A tryptophan on a strand marks this site on a DUF2958 domain-containing protein from Bacteroidota, flanked by loops and a short helical stretch. The binder is a helical miniprotein of 63 residues. All structures and binding effects here are computed, and nothing is measured experimentally.

Target: MKLYTQAQYEQLIKNGQNRGKDHYPVIKLFMPGTGCTWLITELDPEEPDLAFGLCDLGMGFPELGYVSLDEISSVKTRWGLGVERDLHFEAKYPISVYASAARSRDCITEDDTILSRFLKKKPPGCTPS

Starting binder: NLLILFLRKLRKRGKWSENQAKAIRIIIKVQEGSSPEELRKELKELGLSDEEIDAIIKEVYNQ

Folding the sequences together gives this model.
Amino acid sequence: MKLYTQAQYEQLIKNGQNRGKDHYPVIKLFMPGTGCTWLITELDPEEPDLAFGLCDLGMGFPELGYVSLDEISSVKTRWGLGVERDLHFEAKYPISVYASAARSRDCITEDDTILSRFLKKKPPGCTPS
Amino acid sequence: NLLILFLRKLRKRGKWSENQAKAIRIIIKVQEGSSPEELRKELKELGLSDEEIDAIIKEVYNQ
Repeated sequence: MKLYTQAQYEQLIKNGQNRGKDHYPVIKLFMPGTGCTWLITELDPEEPDLAFGLCDLGMGFPELGYVSLDEISSVKTRWGLGVERDLHFEAKYPISVYASAARSRDCITEDDTILSRFLKKKPPGCTPS
Repeated sequence: NLLILFLRKLRKRGKWSENQAKAIRIIIKVQEGSSPEELRKELKELGLSDEEIDAIIKEVYNQ
């Protein structure tokens, strides 16, 4: 299964060239039959296998970090199922909102009621330099 | 849960990007009811001591 379309790939690379921004997730990946979910914002332009995003392995500590797409795609269940792309996912918030909500819930959530609570978290003017 | 505590420690050792696949494989083997021998093999490859592995196996399989 393809983990991204050409358009998604281009956006992920563009985001990876601009790492200082609070990007929206571009793709959601998951592994059927497990608690594993990833919201990916960036690919490294020099090493496009290296993704960055919110990583949740179903163990109660979702965390922003790097993940090798080849490495996680090499893992299969006994049914031969591996990492898949959620074809219906469309990000509504920047990754910082998803990360804050996930920390409060100990897992990635797409519940708009929960996510919207974190929209008003403004940095105190320290970034517009 | 000893397995979860170890997997959190694994996250902090070396590159997380390389360790996620190892963590997922262990999670899957537990969920699928893999043999204690198969789980022990995976845990040894991650550098756990025999004492740590014995404790995890005992907890996972109620031995």

Substitutions are always in the binder. Each mutant is made from and compared with the parent, the best design so far.

## Mutant 1

Q: What do R8M in helix 1 and I24V in helix 2 do?

A: Predicted binding is essentially unchanged, and the parent stays. M8 rests on target F61 as arginine did. The smaller V24 keeps target M31, C36, W38, L57 and V75 but loses I72, which binder A21 picks up. This largely hydrophobic pocket seems to tolerate a slight trim.

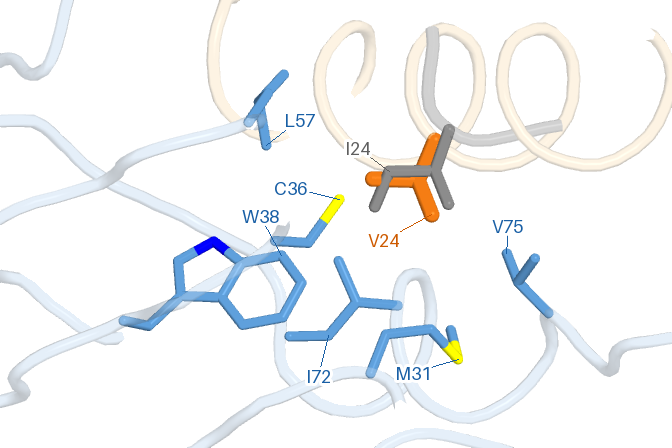
I24V (old side chain gray, new orange) among target M31, C36, W38, L57, I72 and V75 (blue). In every panel, a dashed line is a polar contact in that particular model; some don't hold up in repeat predictions, and the text doesn't count them.

## Mutant 2

Q: How do Q20Y and I24Y, both in helix 2, fare?

A: They bring a large predicted loss and are dropped. In the parent, Q20 hydrogen-bonds to target W38 and the Y66 backbone, next to I24's pocket. The mutant cannot be placed reliably, so crowding by the rings is only an inference.

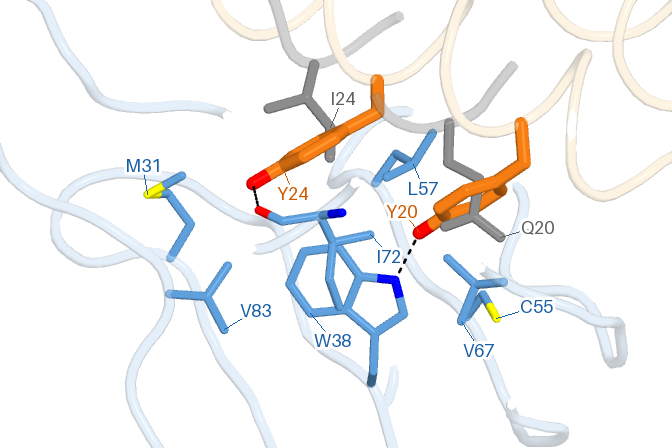
Q20Y and I24Y with target M31, W38, C55, L57, V67 and I72.

## Mutant 3

Q: What follows from R11L in helix 1 and A21I in helix 2?

A: Predicted binding holds level, so neither is kept. L11 still touches target F61, but arginine's hydrogen bond to that backbone and salt bridge to target E63 are gone. I21 adds target I72 to its E71 contact, while binder W16 moves from target L57 to Y66. Either the salt bridge matters little or the new contacts compensate.

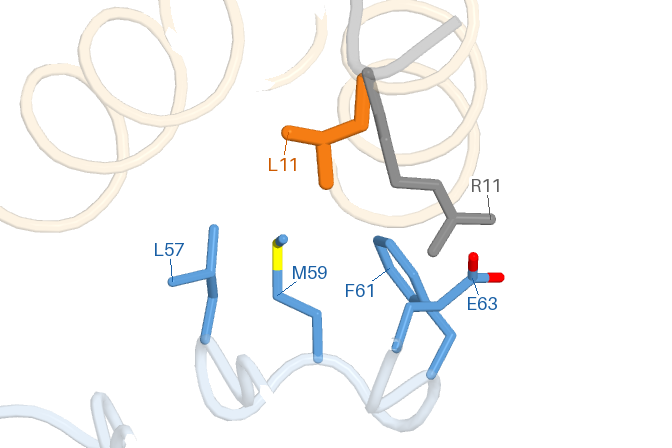
R11L with target L57, M59, F61 and E63.

## Mutant 4

Q: What about S17M in helix 2 with L46F in helix 3?

A: There is no appreciable predicted change, and the parent stands. S17 lay against target Y66 and V67, bonding backbone to backbone with Y66. M17 meets target E63 and G65 instead, and binder Q20 loses its Y66 bond, so some rearrangement appears tolerable. Neither residue at 46 steadily touches the target.

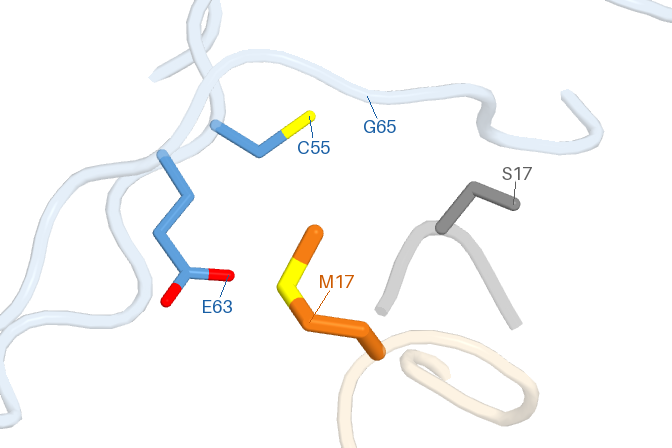
S17M with target C55, E63 and G65, the old binder overlaid on the new pose.

## Mutant 5

Q: How do Q31L and E32W, late in helix 2, compare?

A: The mutant is predicted to bind more weakly and is set aside. L31 settles on target T34, which glutamine only grazed. W32 reaches target G33 and W79 and still bonds to R78, but leaves T77. Added contact does not help here, perhaps because glutamate's negative charge suits the positive R78.

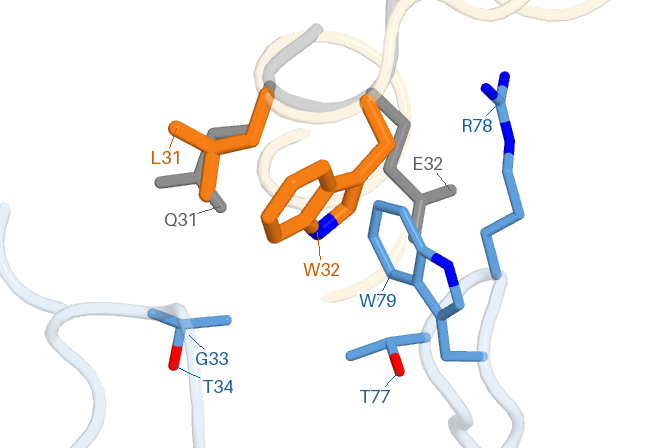
Q31L and E32W with target G33, T34, T77, R78 and W79.

## Mutant 6

Q: What happens with L7I in helix 1 and R25F in helix 2?

A: Predicted binding is reduced, and both are discarded. Position 7 shifts from target M59 to F61, and binder L3 takes up M59. F25 lies on target V75, as arginine did. These modest changes do not clearly explain the loss.

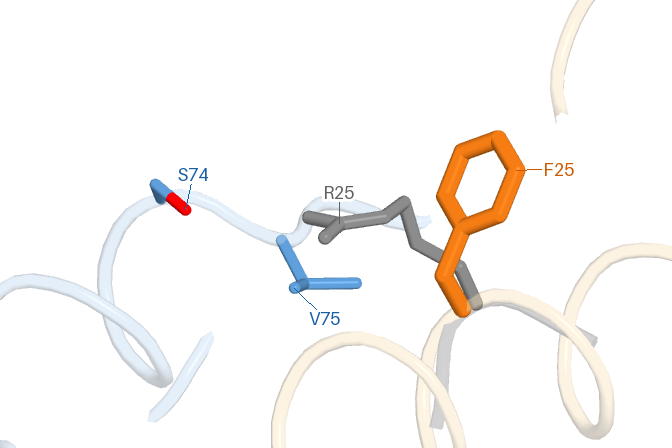
R25F with target S74 and V75.

## Mutant 7

Q: What is the effect of Q20L and I28N in helix 2?

A: Predicted binding is sharply reduced, so the parent remains. No dependable pose emerges. Leucine cannot make Q20's side-chain hydrogen bonds, and polar asparagine replaces an isoleucine that lay against target M31 and T77. Either could contribute.

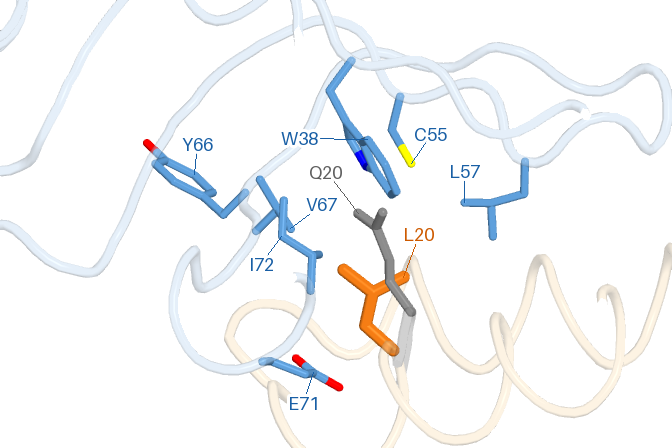
Q20L with target W38, C55, L57, Y66, V67, E71 and I72.

## Mutant 8

Q: How does Q20Y do when paired with E32H?

A: The result is a predicted loss, and neither is kept. The pose is again uncertain. Tyrosine may be too bulky beside target W38, while histidine removes the negative charge near target R78. Both Q20Y mutants fall behind, though neither isolates it.

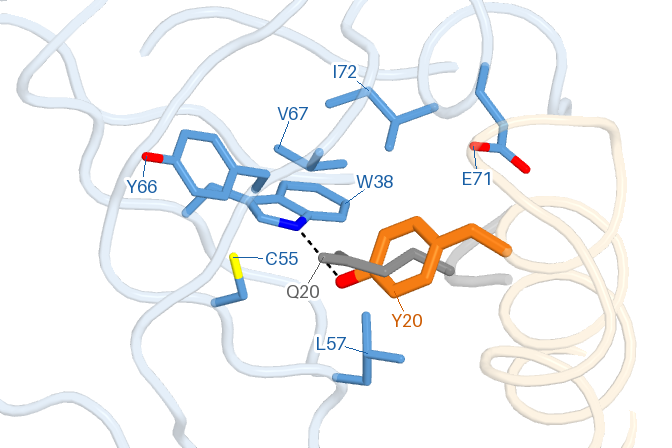
Q20Y with target W38, C55, L57, Y66, V67, E71 and I72.

## Mutant 9

Q: What comes of I4F in helix 1 plus E32K?

A: This mutant is predicted to bind more weakly and is dropped. I4 only brushed target M59 and F61, whereas E32 held against target T77 and R78. Lysine could repel R78, but without a trustworthy pose the phenylalanine cannot be ruled out.

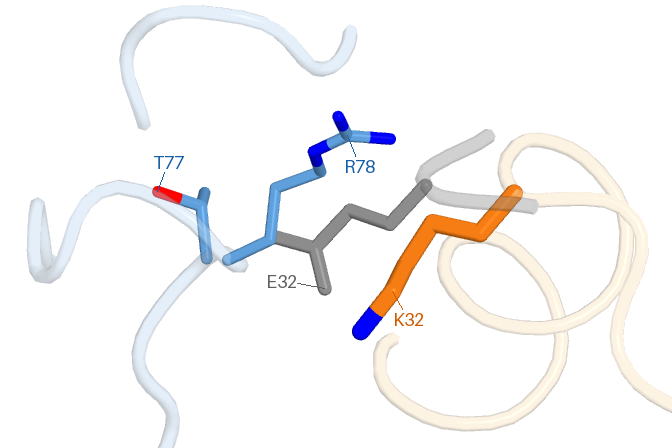
E32K with target T77 and R78.

## Mutant 10

Q: What do R8K and I28L do together?

A: Predicted binding is improved, and this mutant becomes the parent. K8 keeps arginine's charge and its contact with target F61. L28 keeps target T77 but gives up M31. These contacts do not account for the gain, and neither substitution can be credited alone.

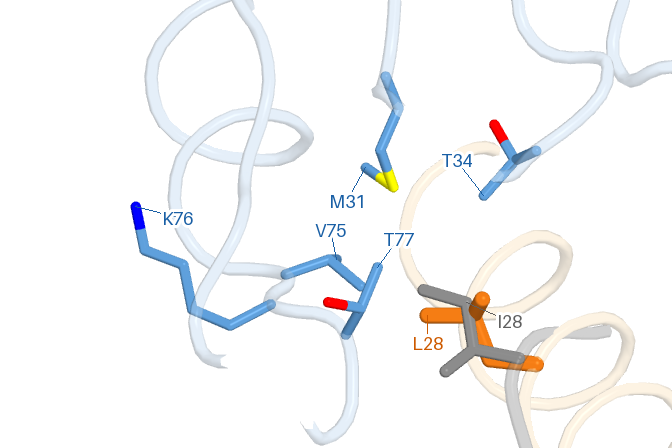
I28L with target M31, T34, V75, K76 and T77.

## Mutant 11

Q: How do A21L and L28E in helix 2 fare?

A: A large predicted loss rules them out, with no reliable pose. A21 sat against target E71, and L28 against target T77. Since position 21 accepted isoleucine earlier, a charge at 28, close to hydrophobic target residues, is the likelier cause.

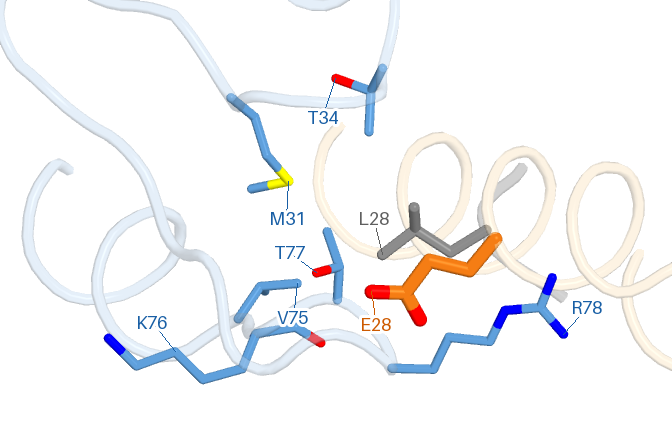
L28E with target M31, T34, V75, K76, T77 and R78.

## Mutant 12

Q: What follows from Q20A with E32H?

A: The mutant is predicted to bind far more weakly, and the parent stays. Its placement is unresolved. Alanine cannot make glutamine's side-chain hydrogen bonds and probably leaves a gap by target C55 and V67. Histidine again removes the charge beside target R78, so the blame cannot be divided.

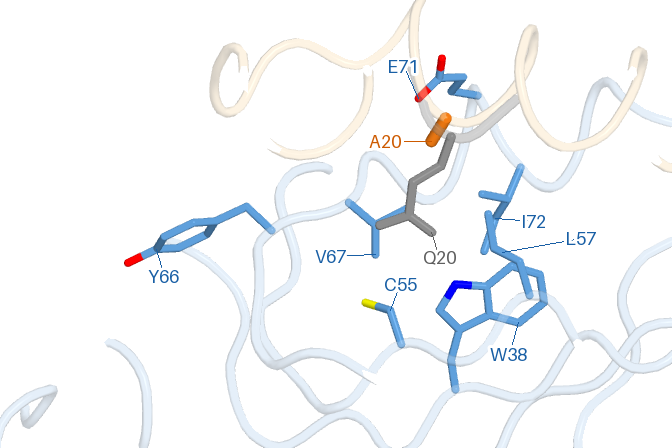
Q20A with target W38, C55, L57, Y66, V67, E71 and I72.

## Mutant 13

Q: What about L7K and K8M in helix 1?

A: Predicted binding is reduced, so neither carries forward. L7 covered target M59 and F61; K7 keeps F61 and bonds to its backbone but loses M59, as does binder I4. M8 drifts off F61, and binder R11 no longer packs against target E63. Methionine at 8 was tolerated earlier, suggesting that lysine at 7 suits this hydrophobic loop poorly.

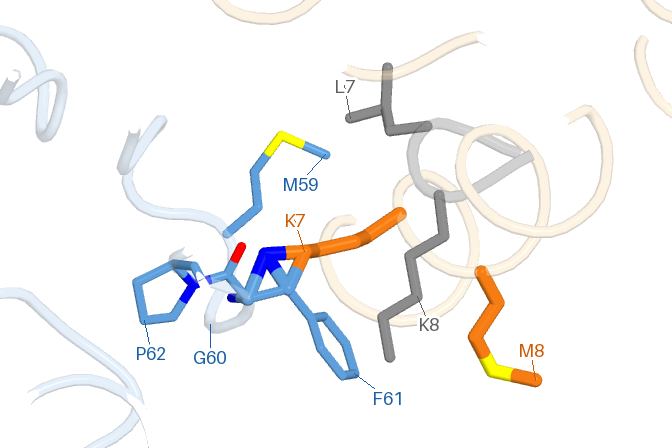
L7K and K8M with target M59, G60, F61 and P62.

## Mutant 14

Q: What happens with R11M in helix 1 and W16M in helix 2?

A: A large predicted gain makes this the new parent. M11 gives up the salt bridge to target E63, keeps F61 and adds L57. M16 leaves target L57 for C55 and G65. Binder I27 also gains target L57, and binder E32 regains target T77. Flexible, nonpolar methionines plausibly fit this surface more closely, though their separate effects are unknown.

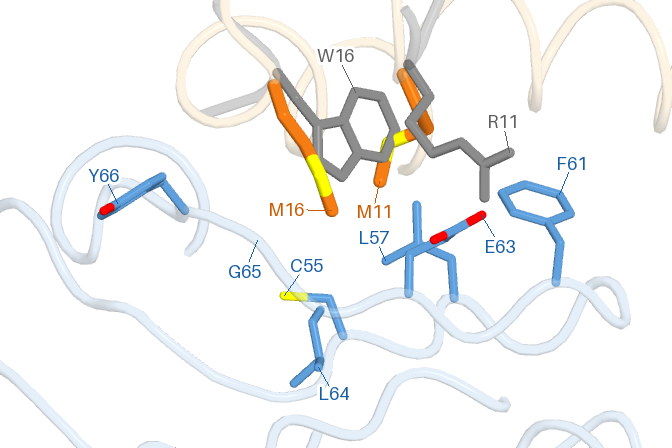
R11M and W16M with target C55, L57, F61, E63, L64, G65 and Y66.

## Mutant 15

Q: How do Q20V and R25Y in helix 2 compare?

A: Predicted binding is about unchanged, and the parent is retained. V20 loses the hydrogen bonds to target W38 and Y66 but nestles against V67 and I72. Y25 loses arginine's bond to target S74 and only skims V75. Glutamine's bonds therefore seem replaceable here, perhaps by compact hydrophobic packing.

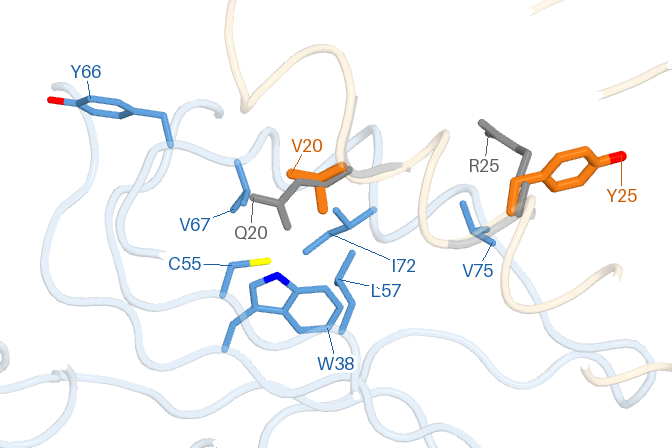
Q20V and R25Y with target W38, C55, L57, Y66, V67, I72 and V75.

## Mutant 16

Q: What is the effect of I4V with Q20G?

A: Predicted binding is greatly reduced, and both are dropped. V4 keeps target F61 but loses M59. G20 gives up glutamine's contacts and merely grazes target E71. Binder I24, R25 and E32 lose target L57, S74 and T77, respectively. Glycine may both empty the pocket and loosen helix 2.

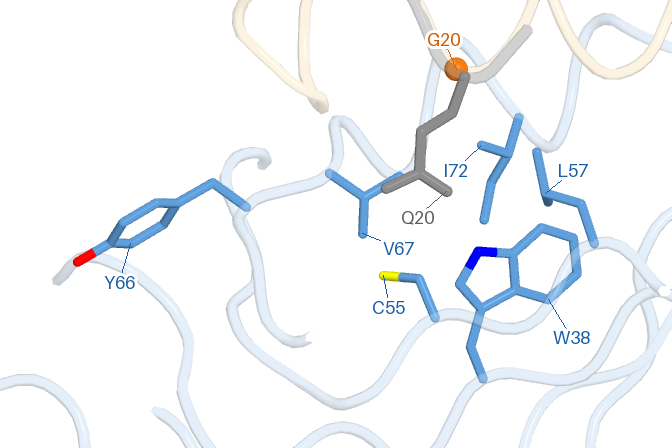
Q20G with target W38, C55, L57, Y66, V67 and I72.

## Mutant 17

Q: What do K8R and E32P do?

A: They give a large predicted loss and are not kept. The pose is indeterminate. Arginine at 8 sat against target F61 in the starting binder, so proline is the stronger suspect: it tends to disrupt helices and could upset E32's backbone bonding with target R78.

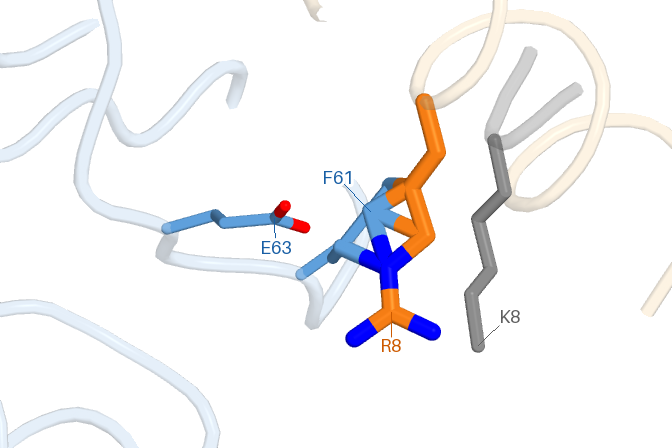
K8R with target F61 and E63.

## What this target wants

The best design is mutant 14, carrying R8K, R11M, W16M and I28L. Its interface is confidently modelled, and it is predicted to bind far more tightly than the starting binder.

Final binder: NLLILFLKKLMKRGKMSENQAKAIRIILKVQEGSSPEELRKELKELGLSDEEIDAIIKEVYNQ

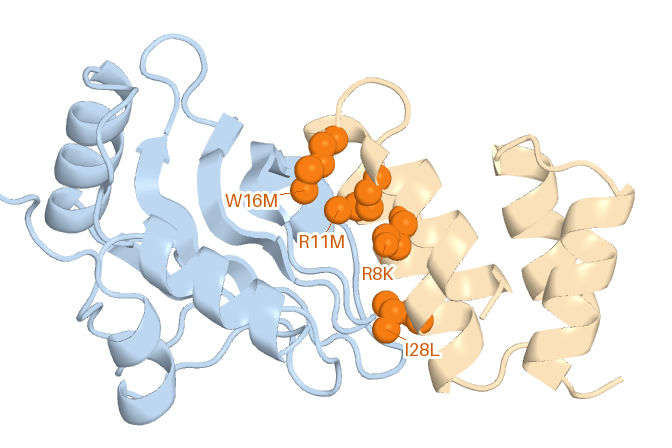
The final complex, with the target pale blue, the binder pale orange and side chains changed from the start as orange spheres.

The predictions favor nonpolar side chains over target L57, M59 and F61, supplied by binder I4, L7, M11 and I27, with K8 alongside. They favor methionines at 11 and 16 as a pair, even without the salt bridge to target E63.

Around target W38, they favor isoleucine or valine at binder position 24 and a hydrogen-bonding glutamine at 20, where valine also holds level in one pairing. Toward target T77 and R78, they favor leucine at 28 and glutamate at 32.

The choices to avoid are tyrosine at 20 or 24, leucine, alanine or glycine at 20, polar residues at 28, lysine at 7, and tryptophan, histidine, lysine or proline at 32. Each appears only alongside another substitution, so these cautions remain inferences from predicted losses.